The binder, a nanobody, covers a patch of a DUF2299 domain-containing protein from Sulfolobaceae that is built mainly of β-strands. Glycine, isoleucine and tyrosine residues feature in these strands, while nearby helices and charged loops complete the surface.

Target: MKVEELIDIIKWEGFKEALFYGLSECEELGKEFIGITLDNGDGIILRVNPYEYEILYILLYSNKKYSNNDLRLIGIFKSEENGNTYFIYQITNLRNFINMFGNDIKVIYVEVIRDALEDFLYTAMA

Starting nanobody: EVQLVESGGGLVQPGGSLTLSCAASGFTLSSAHNAWYRQAPGKKRELVAFINRGGYTHYMDSVKGRFTISRDNAKNSVYLQMNSLRAEDTAVYYCAALRHFGEIFSWGQGTLVTVSS

This is the structural model for those sequences.
């Protein structure tokens, strides 16, 4: 998916700015995963090609259990910092997911994903 | 040992200004995301301001334009500049260090800010 297509689908406040910031930082650091934290407590993980401005896939990172045909559980990540369990879902139909999830959402912050979570993502999506 | 130590709290009049400081030890502050939280009496602790490793910032709506988060990597410190203070800004302010997706691994002990005439 091209970056332009994603911006057309996701209308969250601050999403476009966060996405372009994350792409630039991934290019600078030689990394491929953008983490975006939302004001509803969930996170979005984007695997990107920062040179071609392409989105390879989109994941939901959540402490909530979702039962939804547009989400496929790909892994469970246990945080060593607080002992919490996080569910990682592949978003299989982005437009349907956004219709359910809503557009009244603000981006809190953006980051480049590193460390154990980065390693987990490479393994889970291999 | 990972530690965060806040300072700079105090009593200030409405419309006044205050600068909070948070010094980190036992880790490099720029290797983490940093945030200021606050807790007023009888209320839950809430995010005030956030800065990621690369300098991207976010603020709660009620402090936008009045508060500024910044980081000085040479001093291993993060700051909160608070301007145009209001009575509703009265709270204990906490510095936090965060991993991915807002996961906190270290809290400071807090510094009290009282805004009263």
């Amino acid at each position: 998916m091209k970056v332009e297509e994603l911006i057309d689908i996701i209308k969250w406040e601050g999403f476009k700015e966060a996405l372009f910031y994350g792409l630039s930082e991934c290019e600078e650091l030689g990394k491929e995963f953008i983490g975006i934290t939302l004001d509803n407590g969930d996170g979005i993980i984007l695997r990107v090609n920062p040179y071609e401005y392409e989105i390879l896939y989109i994941l939901l990172y959540s402490n909530k259990k979702y039962s939804n045909n547009d989400l496929r559980l790909i892994g469970i990540f246990k945080s060593e910092e607080n002992g919490n369990t996080y569910f990682i879902y592949q978003i299989t139909n982005l437009r349907n997911f956004i219709n359910m999830f809503g557009n009244d959402i603000k981006v809190i912050y953006v980051e480049v994903i590193r460390d154990a979570l980065e390693d987990f993502l490479y393994t889970a999506m291999a | 040992e990972v530690q965060l130590v806040e300072s700079g709290g105090g009593l200030v009049q409405p419309g006044g200004s205050l600068t909070l400081s948070c010094a980190a030890s036992g880790f490099t502050l720029s290797s983490a995301h940093n945030a200021w939280y606050r807790q007023a009496p009888g209320k839950k602790r809430e995010l005030v301001a956030f800065i990621n490793r690369g300098g991207y910032t976010h603020y709660m709506d009620s402090v936008k334009g009045r508060f500024t988060i910044s980081r000085d990597n040479a001093k291993n410190s993060v700051y909160l500049q608070m301007n145009s203070l209001r009575a509703e800004d009265t709270a204990v302010y906490y510095c936090a260090a965060l991993r991915h997706f807002g996961e906190i691994f270290s809290w400071g002990q807090g510094t009290l800010v009282t805004v009263s005439s």

All structures and outcomes here are computed, and none has been tested experimentally. Numbering is sequential along each chain, with no antibody scheme. Every change is in the nanobody, and each mutant is compared with the parent, the best design so far.

Problem 1. How does Phe101Ile, in CDR3, fare?

Solution. It ranks far worse. Phe101 lies against target Gly35, Ile36, Thr37, Gly43, Ile44, Ile45, Tyr61, Ile113 and Leu117, and its backbone hydrogen-bonds to Glu111. The mutant cannot be placed with confidence. A flat ring probably covers the glycine-lined surface better than a short, branched side chain.

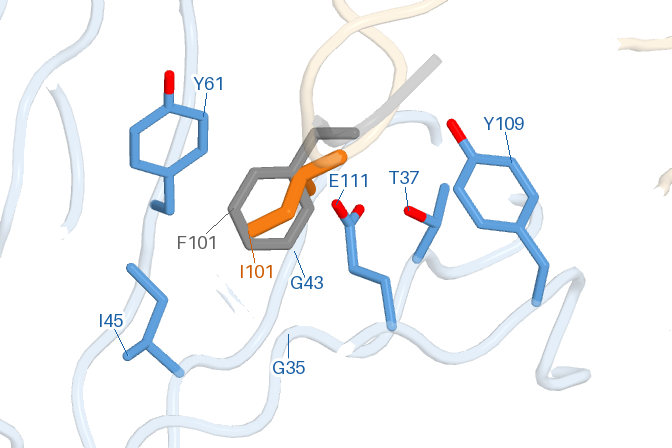
Phe101Ile, with the old side chain gray, the new one orange, and target residues including Gly35, Gly43 and Tyr61 blue. In every panel, a dashed line is a polar contact in that particular model; the text counts only contacts that most of the models share.

Problem 2. What does Phe105Trp, further along CDR3, do?

Solution. It is expected to reduce affinity greatly. Phe105 rests against target Glu81, whereas tryptophan gives no reliable complex. That contact alone does not explain the loss.

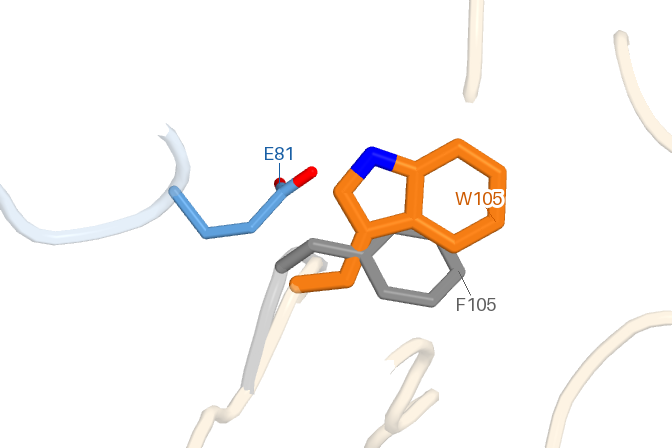
Phe105Trp overlaid on the parent's pose, beside target Glu81.

Problem 3. What follows from Tyr56Pro in CDR2?

Solution. A large predicted loss. Tyr56 contacts target Tyr21, Tyr109 and Val110, and the mutant's placement is uncertain. Proline removes the aromatic surface and constrains the backbone, and either could matter.

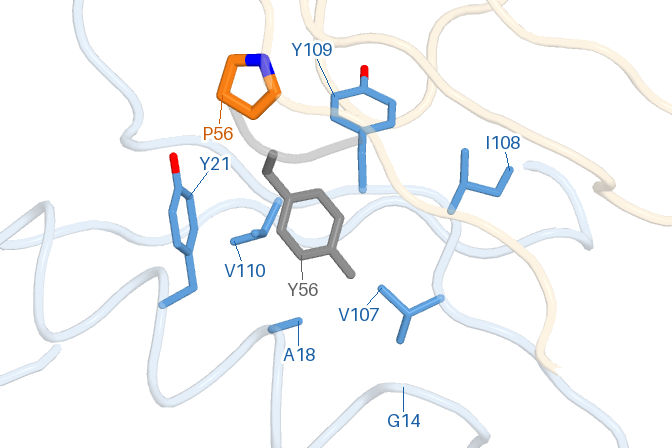
Tyr56Pro near target Tyr21, Tyr109 and Val110.

Problem 4. How does Arg53Pro + Gly55Arg + Phe101Ile, spanning CDR2 and CDR3, rank?

Solution. Far worse, with no dependable binding geometry. In the parent, Arg53 forms a salt bridge with target Asp115, and Gly55 grazes target Tyr21. Phe101Ile is already unfavorable alone, so the effect of the CDR2 changes is unknown.

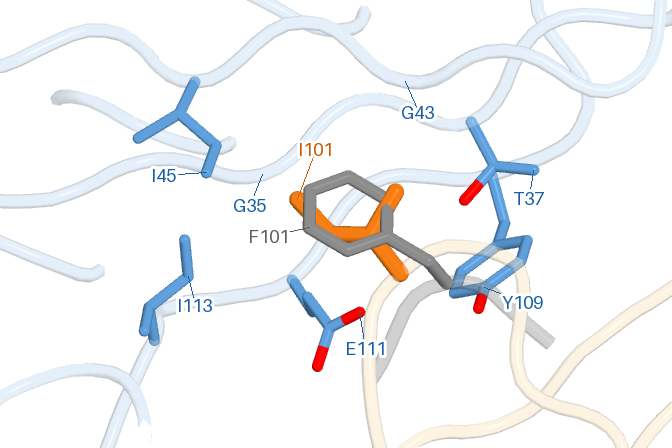
The Phe101Ile change among target Thr37, Ile45 and Ile113.

Problem 5. What happens with Phe101Trp?

Solution. The mutant is predicted to bind far more weakly. No trustworthy arrangement replaces phenylalanine's fit against the target strands. Aromatic character is evidently insufficient, and the indole may be too large.

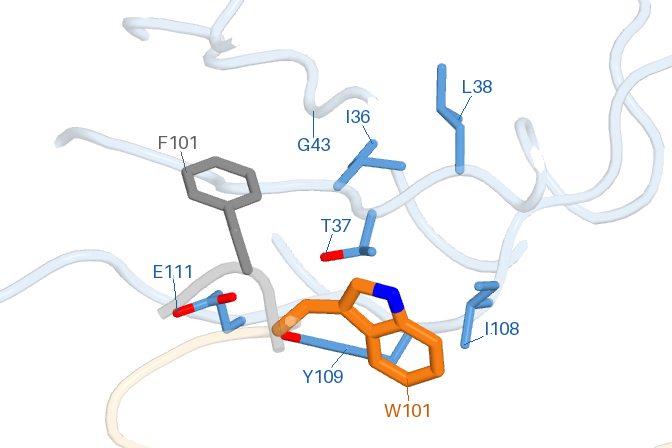
Phe101Trp overlaid on the parent's pose, near target Thr37, Gly43 and Tyr109.

Problem 6. How does Asn52His, in CDR2, compare?

Solution. It is computed to be strongly unfavorable. Asn52 hydrogen-bonds to the backbone of target Val110, while the mutant has no well-defined position. A bulkier ring may be unable to reproduce that bond.

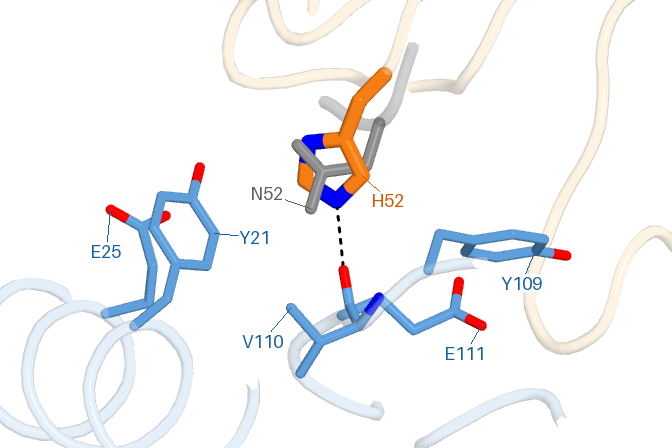
Asn52His beside target Tyr109, Val110 and Glu111.

Problem 7. What comes of Asn52Ser + His58Asn + His100Tyr, in CDR2 and CDR3?

Solution. Predicted affinity falls steeply. The parent's Asn52 and His58 bond to the target backbone at Val110 and Ile108, respectively, and its His100 touches target Leu117. The mutant complex is too uncertain to interpret, and no single change can be blamed.

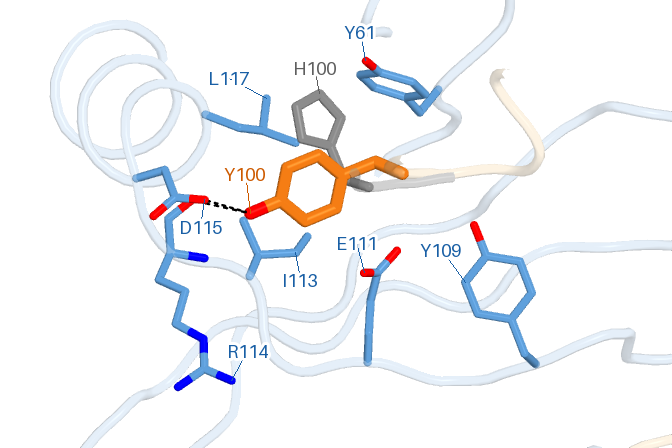
The His100Tyr change near target Glu111, Arg114 and Leu117.

Problem 8. Where does Phe105His rank?

Solution. Far below the parent, without a credible docked structure. A smaller, polar ring does not substitute for the phenyl against target Glu81 either. Phe105 may help shape CDR3, though the contacts do not establish this.

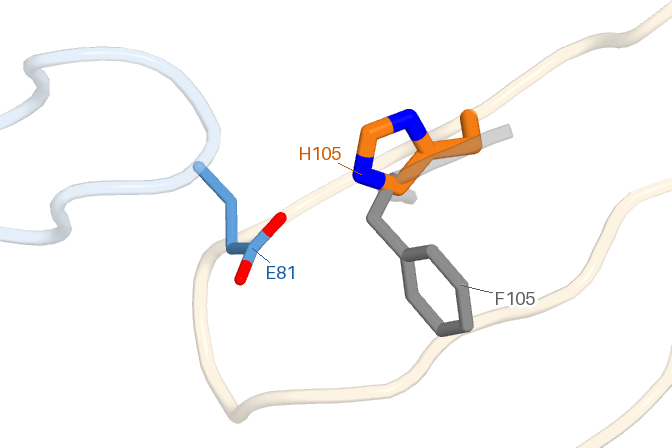
Phe105His overlaid on the parent's pose, with target Glu81.

Problem 9. What is the effect of His33Asn in CDR1?

Solution. It is expected to enhance affinity, and the mutant becomes the parent. His33 both presses against target Glu111 and hydrogen-bonds to it. Asn33 keeps only the bond, and the binder's His100 now settles against Glu111. The compact amide may leave more room around this glutamate.

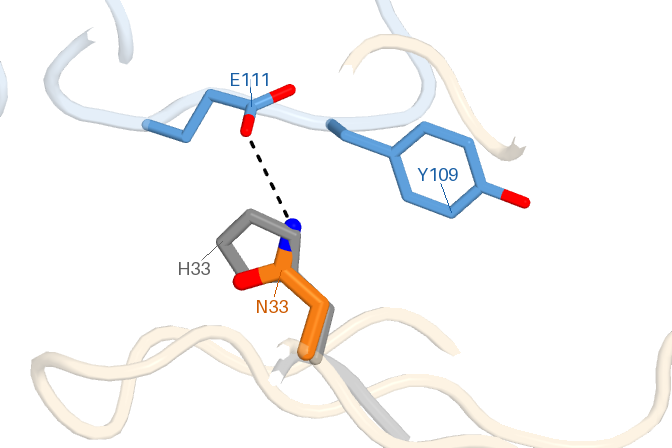
His33Asn with target Tyr109 and Glu111.

Problem 10. How does Arg99Asn, in CDR3, fare?

Solution. It brings a large predicted loss. Arg99 lies against target Glu81 and forms a salt bridge with it. Short, neutral asparagine cannot supply that charge pairing, which may be why the mutant finds no convincing placement.

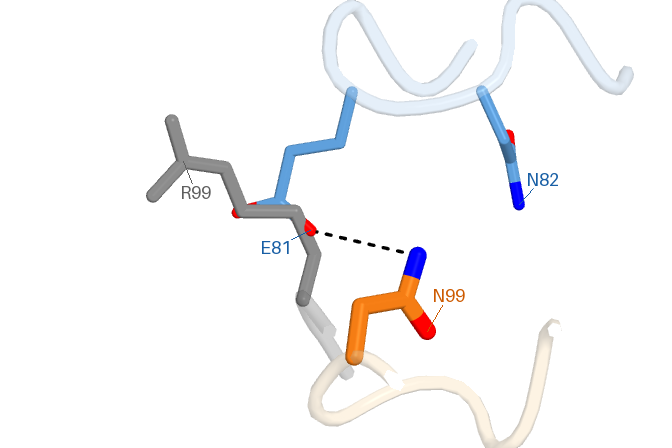
Arg99Asn near target Glu81 and Asn82.

Problem 11. What does Asn33Arg do?

Solution. It ranks far worse. Asn33 hydrogen-bonds to target Glu111, and although arginine could pair with that acid in principle, no reliable complex emerges. Histidine also trails asparagine here, so compactness seems to matter more than charge.

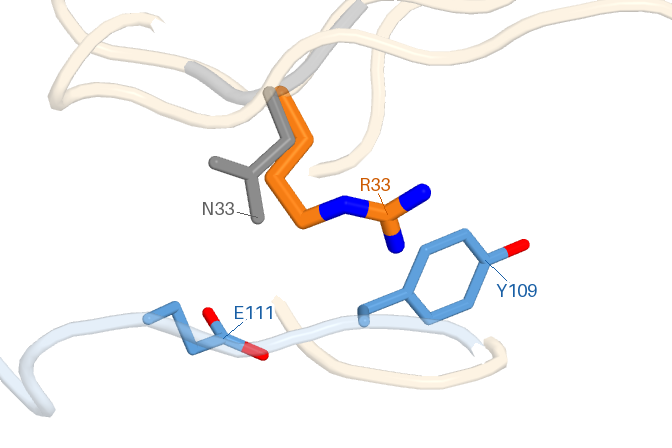
Asn33Arg overlaid on the parent's pose, by target Tyr109 and Glu111.

Problem 12. How does His58Ser, in CDR2, compare?

Solution. The mutant is predicted to bind more tightly and is carried forward. Serine keeps the hydrogen bond to the backbone of target Ile108 but gives up histidine's packing there. The bond appears to be the useful part, though the contacts do not explain the gain.

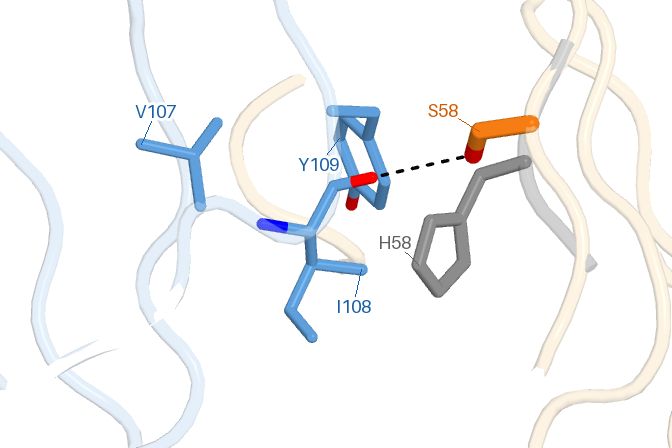
His58Ser beside target Val107, Ile108 and Tyr109.

Problem 13. What follows from His100Leu in CDR3?

Solution. Affinity is expected to drop sharply. In this parent, His100 hydrogen-bonds to target Glu111 and the backbone of Arg114, nestling against both as well as Ile113 and Leu117. The mutant's position is unresolved, plausibly because leucine's side chain can make neither bond.

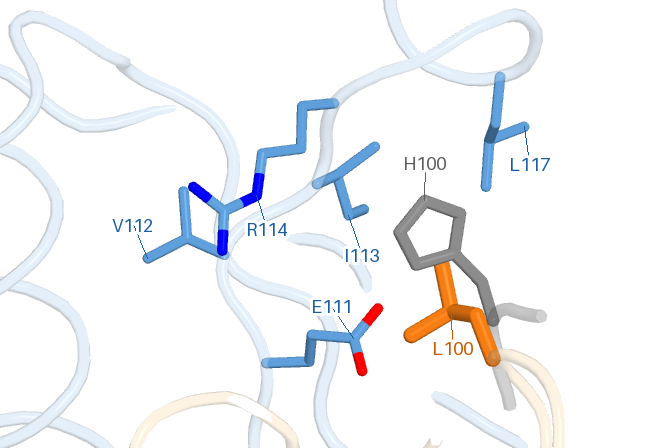
His100Leu among target Glu111, Ile113, Arg114 and Leu117.

Problem 14. What happens with Gly102Pro in CDR3?

Solution. It is computed to be highly unfavorable, with no secure fit. The backbone of Gly102 hydrogen-bonds to target Tyr109. Proline lacks an amide hydrogen and restricts backbone angles, so it probably disturbs this stretch of the loop.

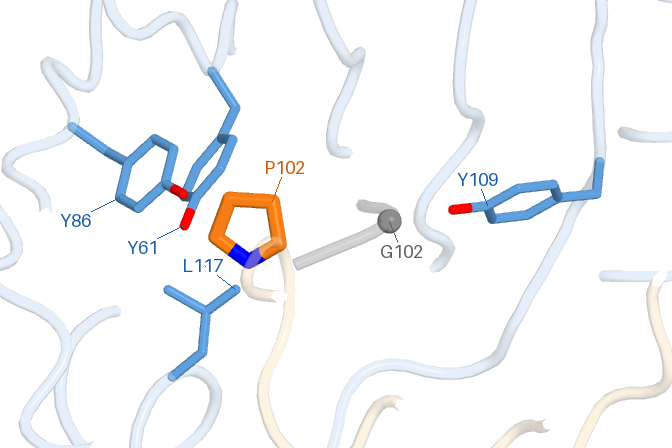
Gly102Pro overlaid on the parent's pose, near target Tyr61, Tyr86 and Tyr109.

Problem 15. How does Phe101Trp rank now that the parent carries Asn33 and Ser58?

Solution. Far worse again. Phe101 still occupies the same site over target Gly35 and Gly43, and the mutant again cannot be docked reliably. The changes elsewhere apparently make no room for a larger ring.

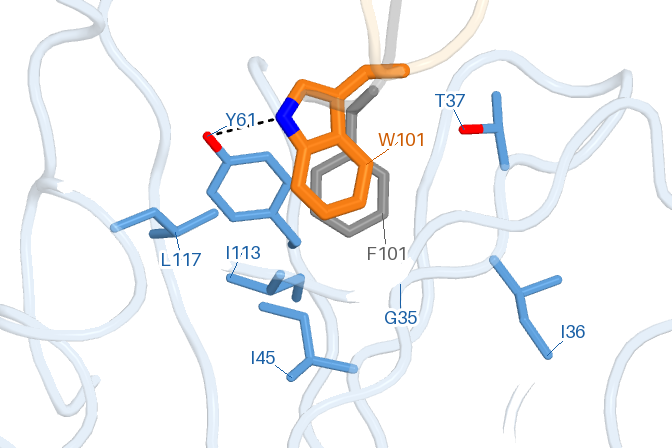
Phe101Trp with target Gly35, Ile45, Tyr61 and Leu117.

Problem 16. What comes of Phe50Leu + Gly102Ser + Glu103Asp, in CDR2 and CDR3?

Solution. A large predicted gain makes this mutant the parent. Leu50 preserves the packing against target Tyr109. Ser102 loses glycine's backbone bond to that tyrosine and only brushes target Thr37. Whereas Glu103 hydrogen-bonds to target Ser79 and Asn82, the shorter Asp103 lies against target Tyr61 and Tyr86 and bonds to both.

Target Tyr109 also gains hydrogen bonds with the binder's Asn33 and Phe101 backbone, plus contact with its Asn52. Tyrosine hydroxyls are good partners for a carboxylate, and the loops may sit more snugly, but the credit cannot be divided among the changes.

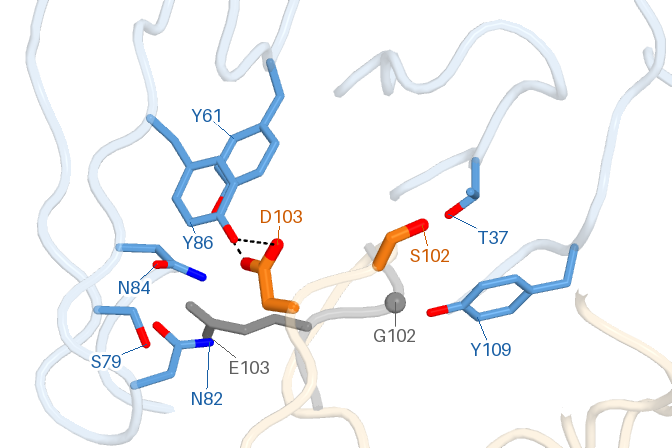
Glu103Asp and Gly102Ser near target Thr37, Tyr61, Tyr86 and Tyr109.

Problem 17. What is the effect of Phe105Tyr?

Solution. The mutant is predicted to bind much more weakly. Tyr105 still rests against target Glu81, but the binder's Asp103 loses its bond and packing with target Tyr61 and bonds to Ser79 and Asn82. The added hydroxyl may act indirectly by shifting CDR3.

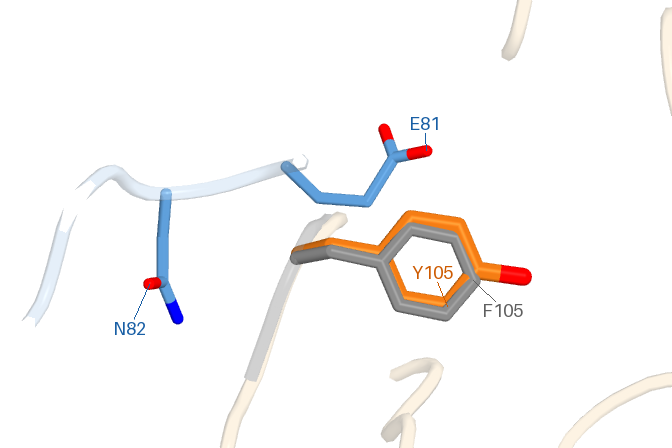
Phe105Tyr beside target Glu81 and Asn82.

Problem 18. How does Arg99Gly + His100Tyr + Asp103Glu, all in CDR3, fare?

Solution. It ranks far worse and yields no dependable complex. Glycine removes Arg99's salt bridges to target Glu81 and Asp115. The other changes replace the hydrogen-bonding partners of target Glu111, Arg114, Tyr61 and Tyr86. Any of them could contribute.

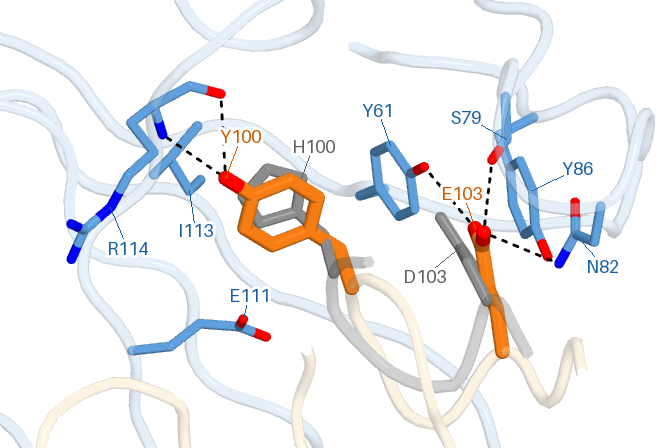
His100Tyr and Asp103Glu near target Tyr61, Tyr86, Glu111 and Arg114.

The best design overall is the mutant from Problem 16, which ranks far better than the start and has a confidently predicted interface. It carries His33Asn + Phe50Leu + His58Ser + Gly102Ser + Glu103Asp.

Final nanobody: EVQLVESGGGLVQPGGSLTLSCAASGFTLSSANNAWYRQAPGKKRELVALINRGGYTSYMDSVKGRFTISRDNAKNSVYLQMNSLRAEDTAVYYCAALRHFSDIFSWGQGTLVTVSS

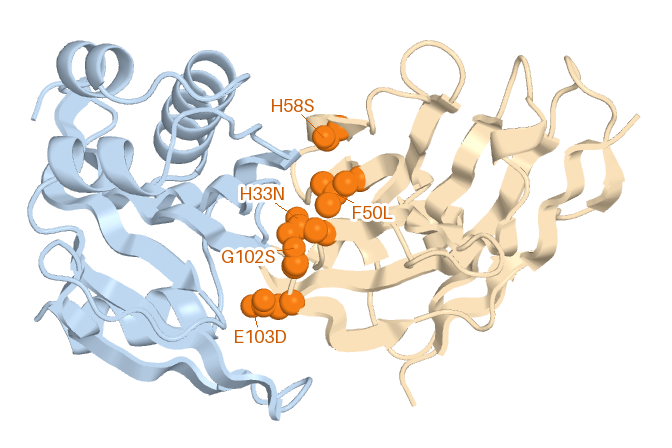
The final complex, with the target pale blue, the binder pale orange, and side chains that differ from the start as orange spheres.

Against this target, the predictions favor a CDR3 anchored by phenylalanine at 101, lying over the glycine-lined strands. Around it, they favor arginine at 99 for target Glu81 and Asp115, histidine at 100 for target Glu111 and Arg114, and phenylalanine over the other aromatics at 105. Aspartate at 103, facing target Tyr61 and Tyr86, is favored in combination with the binder's Leu50 and Ser102.

In the other loops, compact hydrogen-bonding side chains rank best: asparagine at 33 for target Glu111, and asparagine at 52 and serine at 58 for the target backbone. Tyrosine at 56 supplies packing against target Tyr21 and Tyr109. The predictions argue against proline at 56 or 102, bulkier residues at 33 or 52, removing the charge at 99, leucine at 100, and a branched or larger side chain at 101.